A nanobody against a fungal ABM domain

The surface this nanobody covered, on an ABM domain-containing protein from leotiomyceta, had two neighbouring parts. In one, helices and strands brought hydrophobic side chains together beside a lysine. In the other, a helix ran into a loop offering exposed backbone, a proline and positive charges. All structures and binding effects here were predictions, and they may be mistaken.

The target: MTNFHGISLHMTVYIDPTNLPAFWKAFKPVYEHVIAEPECTFFEVYQDPENPGTITWVENWSKPKEWLVEVQANKPYYKEYFAATVPLYLKPREVKVLDRVGAPYAAVKMENGGYNVCT

The starting nanobody: QWQLVESGGGLVQAGGSLRLSCTASGFTLSNNEVGWYRQTAGNEREWVAFITSRGRTNYADSVKGRFTISRDNAKNTVYLQMNSLKPEDTAVYYCATSDNSGKARLLGEDYWGQGTPVTVSS

Numbering ran sequentially along each chain, without an antibody scheme. The nanobody's framework residues Tyr37 and Trp47, with Phe50 of CDR2, gathered around target Pro92, while CDR3 reached the helices and strands. Each trial was compared with the best design so far, the parent.

The first trial made Phe50→Asp and Leu107→Tyr, which lowered predicted binding. Phe50 had covered the target loop from Tyr89 to Pro92, and Leu107 in CDR3 had met target Leu9, Lys65 and Val69. The variant could not be placed reliably. Trading an aromatic face for a charge could have hurt, as could enlarging the leucine.

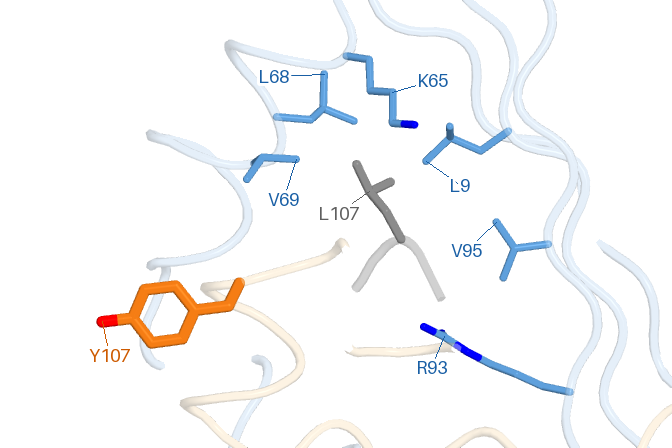
Leu107→Tyr, overlaid on the parent's pose near target Leu9, Lys65 and Val69, with the old side chain gray, the new one orange and target residues blue. Each close-up shows one of several predicted models, with close polar atoms joined by dashes; the text counts only contacts that most of the models share.

In the second trial, predicted binding after Arg56→Lys and Asn58→Asp was worse than the parent's. Both CDR2 residues had hydrogen-bonded to target backbone, Arg56 at Pro87 and Tyr89, Asn58 at Leu90. No dependable pose emerged, but lysine lacks arginine's forked array of donors, and aspartate cannot donate as asparagine does.

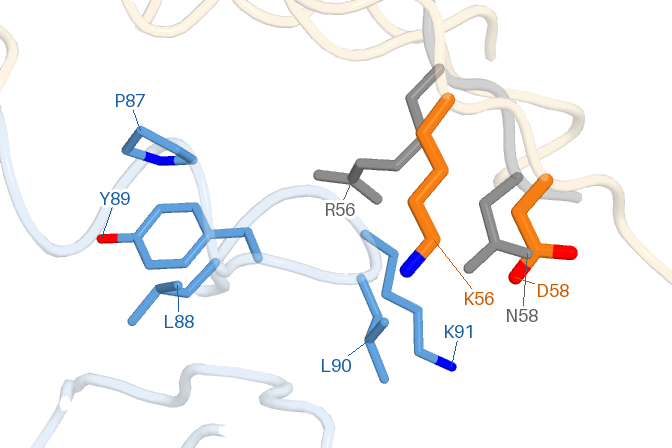
Arg56→Lys and Asn58→Asp beside target Pro87, Tyr89 and Leu90.

Where Glu33→Ile and Leu106→Thr were made, in the third trial, computed affinity slipped. Glu33 in CDR1 had only grazed target Val86, whereas Leu106 in CDR3 had nestled against target Gln72, Ala73 and Tyr78. The new arrangement was uncertain, though a short, polar threonine might have filled that helical site poorly.

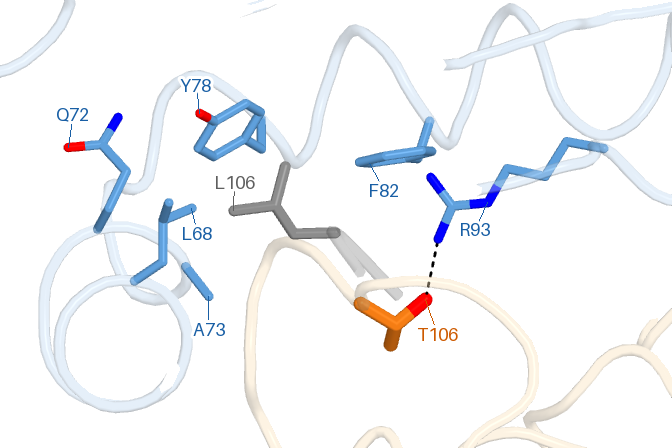
Leu106→Thr near target Gln72, Ala73 and Tyr78.

With the fourth trial's Ser98→Glu and Lys103→Ser, both in CDR3, the target was expected to be held more tightly. Ser98 had lacked a steady partner, but glutamate formed a salt bridge with target Arg93. Lys103 had rested on target Ala73, which serine only brushed. Binder Glu109 also gained a salt bridge to target Lys65, while Tyr37 left target Pro92. Both replacements made CDR3 more negative, plausibly suiting these basic neighbours. This became the parent.

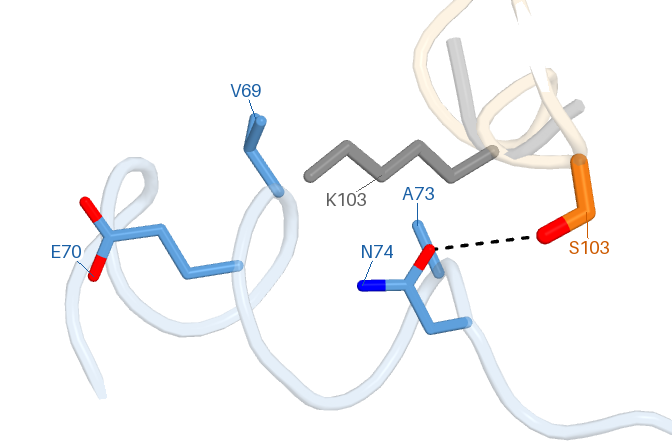
Lys103→Ser beside target Ala73 and Asn74.

After Leu107→Arg and Gly108→Ile, in the fifth trial, modelled affinity was lower. Isoleucine reached target strand residues Val95 and Val97, where glycine had merely skimmed target Arg93. Arginine, however, kept only a faint touch on target Val69. The lost leucine contacts, and a positive charge near target Lys65, may have outweighed the gain.

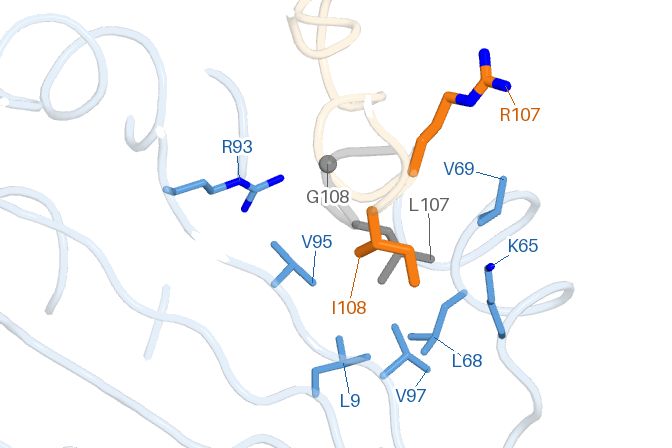
Leu107→Arg and Gly108→Ile among target Lys65, Val69, Val95 and Val97.

In the sixth trial, Ala104→Phe and Leu107→Glu reduced predicted binding. Alanine had hardly met the target, but phenylalanine lay against its Leu9, Met11, Ala73, Tyr78 and Phe82, and glutamate paired with its Lys65. Yet the pose shifted, moving binder Leu106 onto Leu107's former partners and separating binder Arg105 from target Phe82. The new contacts apparently came at the expense of existing ones.

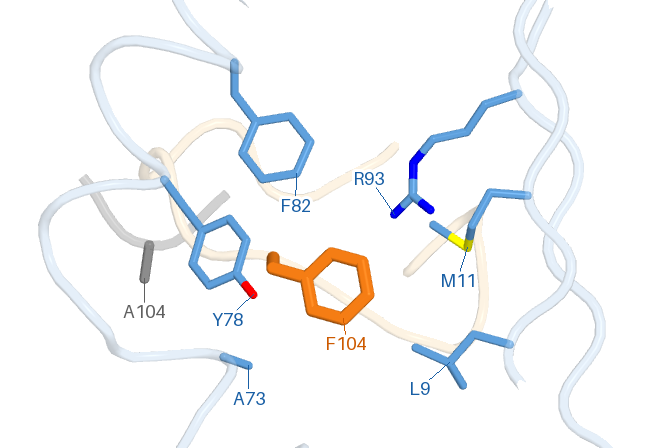
Ala104→Phe near target Met11, Tyr78 and Phe82, with the parent overlaid on the new pose.

Computed binding after the seventh trial's Arg56→Tyr was poorer than the parent's. Tyrosine leaned on target Leu90 without replacing arginine's backbone hydrogen bonds. Elsewhere, binder Arg54 reached target Pro87 and binder Leu106 lost target Gln72. As a lone replacement, this suggested that hydrogen bonding served position 56 better than aromatic packing.

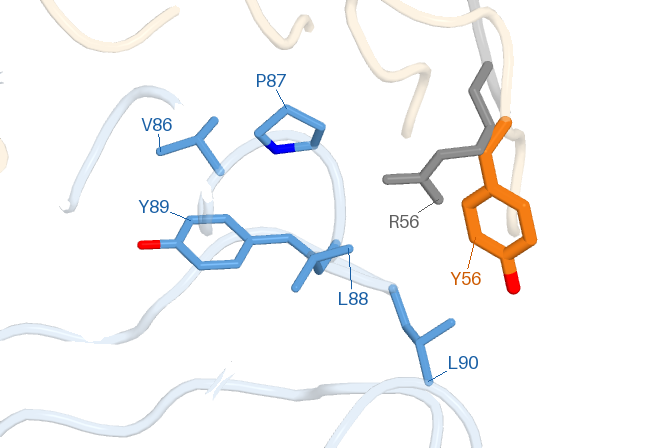
Arg56→Tyr beside target Pro87, Tyr89 and Leu90.

Where the eighth trial introduced Asn58→Val and Gly108→Glu, predicted affinity fell sharply. Asn58 had both rested against target Leu90 and bonded to its backbone, a bond no valine side chain can make. Glutamate added bulk and charge where flexible glycine had sat near target Arg93. Without a trustworthy pose, either explanation remained possible.

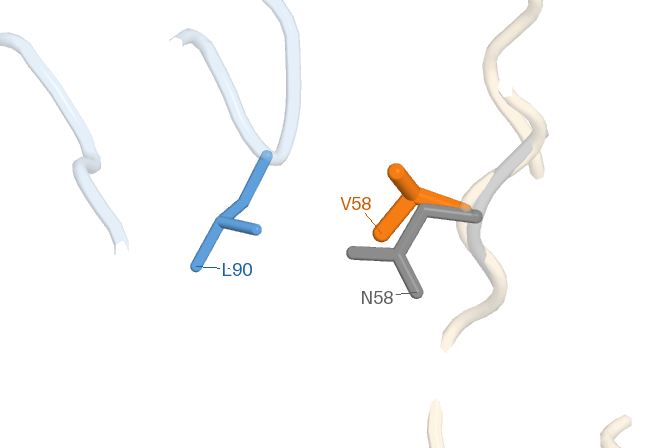
Asn58→Val, overlaid on the parent's pose beside target Leu90.

With Arg56→Val and Ser103→Tyr, the ninth trial, the target was expected to be held more weakly. The variant's position was unresolved. Valine could not supply arginine's hydrogen bonds to the target backbone, and tyrosine put a large ring where serine had lightly touched target Ala73 and Asn74.

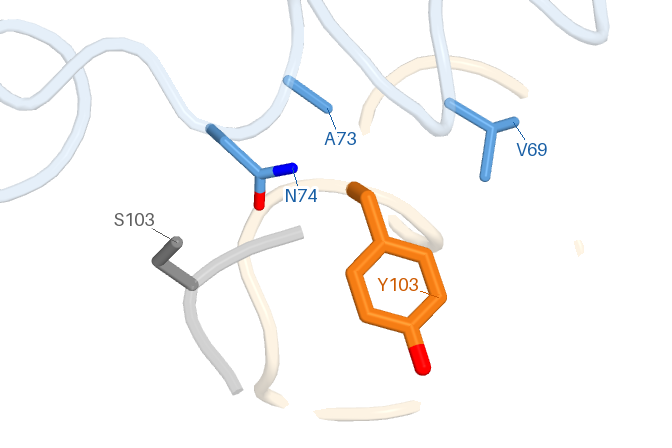
Ser103→Tyr, overlaid on the parent's pose near target Val69, Ala73 and Asn74.

After Arg105→Tyr and Glu109→Lys, in the tenth trial, modelled affinity was about the same. Arg105 had lain across target Phe82 and Val86, its backbone bonding to target Arg93; tyrosine met the target's Phe82 and Lys79. Lys109 found no steady partner, so the salt bridge to target Lys65 vanished. Either that bridge mattered little or tyrosine compensated. The parent stayed.

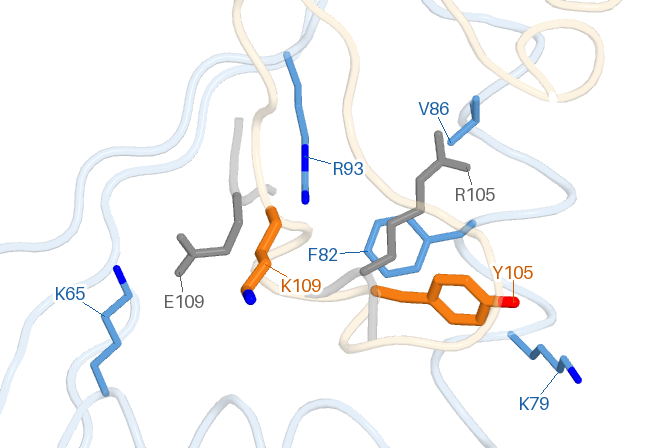
Arg105→Tyr and Glu109→Lys with target Lys65, Lys79 and Phe82.

In the eleventh trial, Arg56→Lys and Arg105→Asp lowered computed binding. Lysine lost the backbone hydrogen bonds and only skimmed target Asn19. Aspartate kept its backbone bond to target Arg93 but gave up the target's Phe82 and Val86, probably being too short and polar to cover them. Binder Glu109 also lost its salt bridge, although Tyr37 returned to target Pro92.

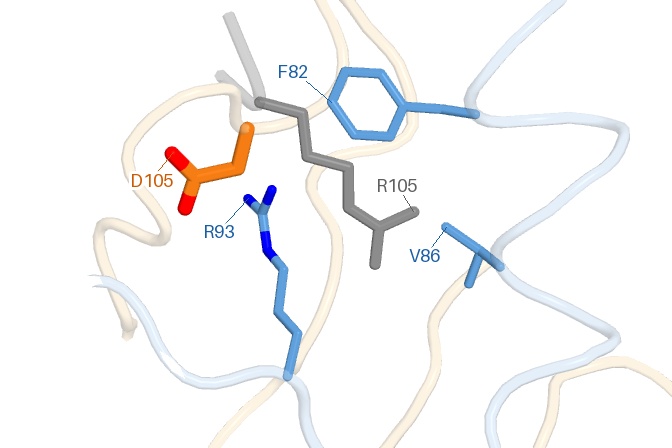
Arg105→Asp near target Phe82, Val86 and Arg93.

Predicted binding after the twelfth trial's Asn58→Leu and Ser103→Leu was far worse than the parent's. No reliable complex was obtained. Leucine resembles asparagine in size but could not reproduce its bond to target Leu90. Both hydrophobic replacements at 58 thus accompanied large losses, though neither was tested alone, and extra bulk near target Ala73 may have contributed here.

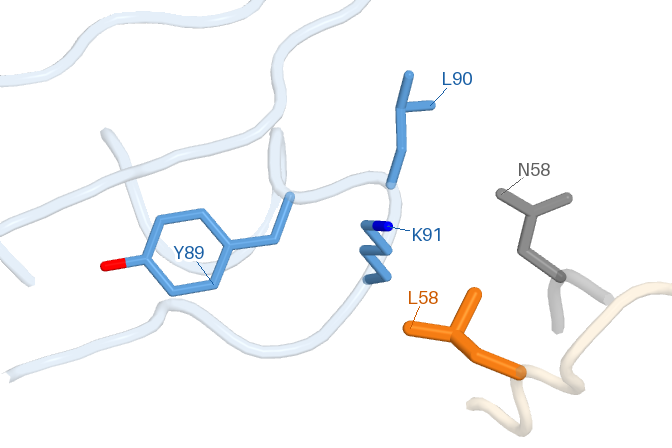
Asn58→Leu beside target Tyr89, Leu90 and Lys91.

Where Glu98→Gln and Leu106→Tyr were made, in the thirteenth trial, modelled affinity dropped. Neutral glutamine lost the salt bridge to target Arg93, and binder Glu109 lost its own. On the target side, tyrosine kept Ala73 and Tyr78, exchanged Gln72 for Leu9, and hydrogen-bonded to Glu59. That added bond seemingly did not repay the losses.

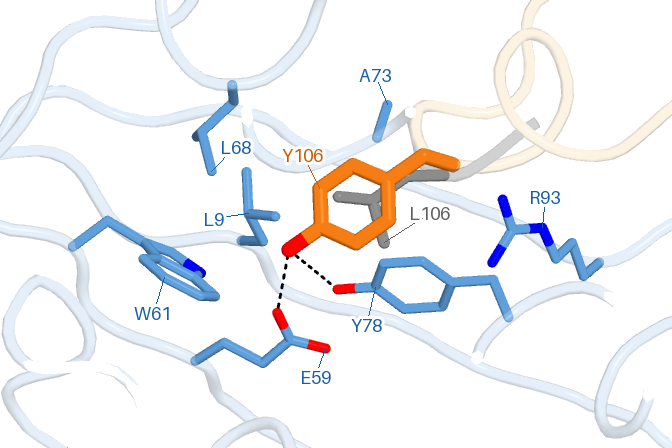
Leu106→Tyr among target Leu9, Glu59, Ala73 and Tyr78.

With the fourteenth trial's Glu33→Val and Arg105→Met, the expected hold on the target was much weaker. In the parent, both residues had pressed against target Val86, and Arg105 also against target Phe82. Hydrophobic replacements might seem suited to such partners, but no credible pose emerged, and the contacts did not explain the loss.

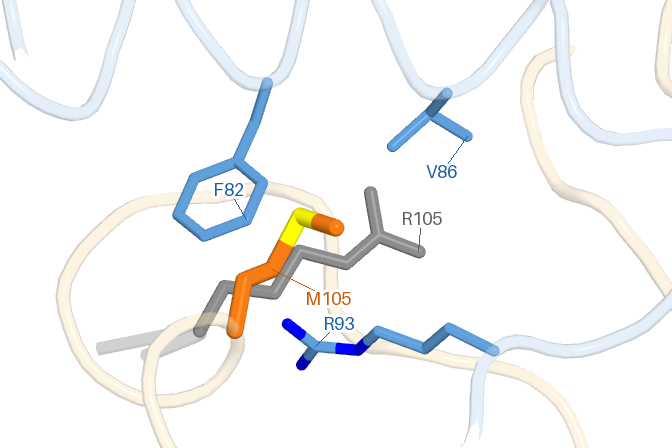
Arg105→Met near target Phe82, Val86 and Arg93.

After Gly102→Pro, the fifteenth trial, predicted affinity was higher. This CDR3 glycine had made no lasting contact, whereas proline settled against target Ala73. Binder Ala104 gained a backbone hydrogen bond to target Arg93, while packing was lost between binder Glu98 and that arginine, and between binder Leu107 and target Val69. Proline may have helped both by adding nonpolar contact and by stiffening the loop. It was carried forward.

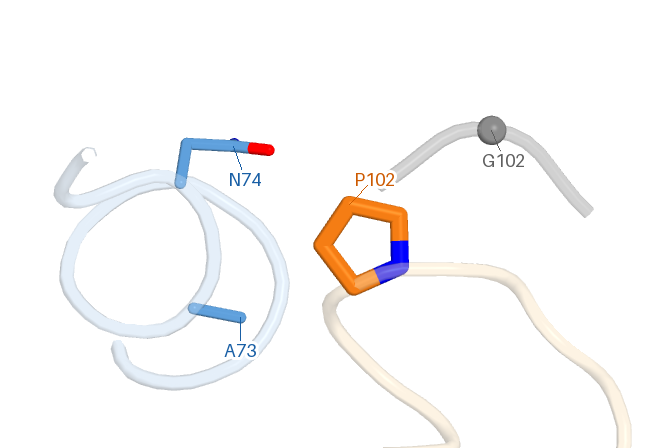
Gly102→Pro beside target Ala73 and Asn74, with the parent overlaid on the new pose.

In the sixteenth trial, Glu33→Phe and Asp110→Leu greatly raised predicted binding. Glu33 had contacted only target Val86, but phenylalanine spanned the target's Val86, Tyr89 and Pro92. Leucine, replacing a CDR3 aspartate with no steady partner, joined it on Pro92. Binder Trp47 left that proline, and binder Glu98 and Ala104 lost their bonds to target Arg93. Covering a nonpolar patch with hydrophobic side chains in place of acids probably outweighed those losses, though neither replacement could be credited alone.

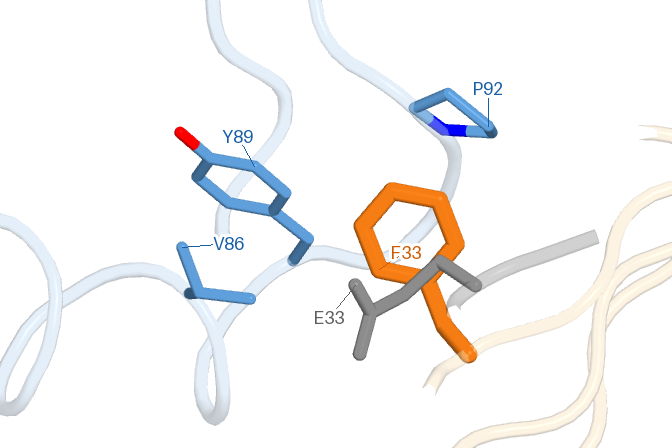
Glu33→Phe with target Val86, Tyr89 and Pro92.

That design was the best overall, with a confidently modelled interface and predicted binding far better than at the start. It carried Glu33→Phe, Ser98→Glu, Gly102→Pro, Lys103→Ser and Asp110→Leu.

The final nanobody: QWQLVESGGGLVQAGGSLRLSCTASGFTLSNNFVGWYRQTAGNEREWVAFITSRGRTNYADSVKGRFTISRDNAKNTVYLQMNSLKPEDTAVYYCATEDNSPSARLLGELYWGQGTPVTVSS

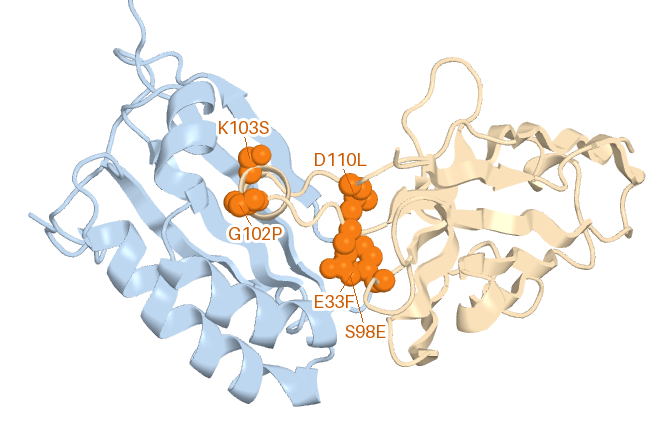
The whole final complex, with the target pale blue, the binder pale orange and side chains that differ from the start as orange spheres.

The predictions favored hydrophobic cover around target Val86, Tyr89 and Pro92, supplied by binder Phe33, Tyr37, Phe50 and Leu110. Next to it, they favored hydrogen bonds to target backbone from Arg56 and Asn58. Toward the helices, the preferred binder had proline at 102, leucines at 106 and 107, and a residue at 105 able to reach target Phe82, whether arginine or possibly tyrosine. Glu98 with Ser103 helped, although the salt bridge to target Arg93 did not last.

What the predictions discouraged, mostly on evidence from paired replacements, was removing the CDR2 hydrogen bonds, putting charge at binder positions 50 or 107, and adding bulk that displaced contacts CDR3 already made.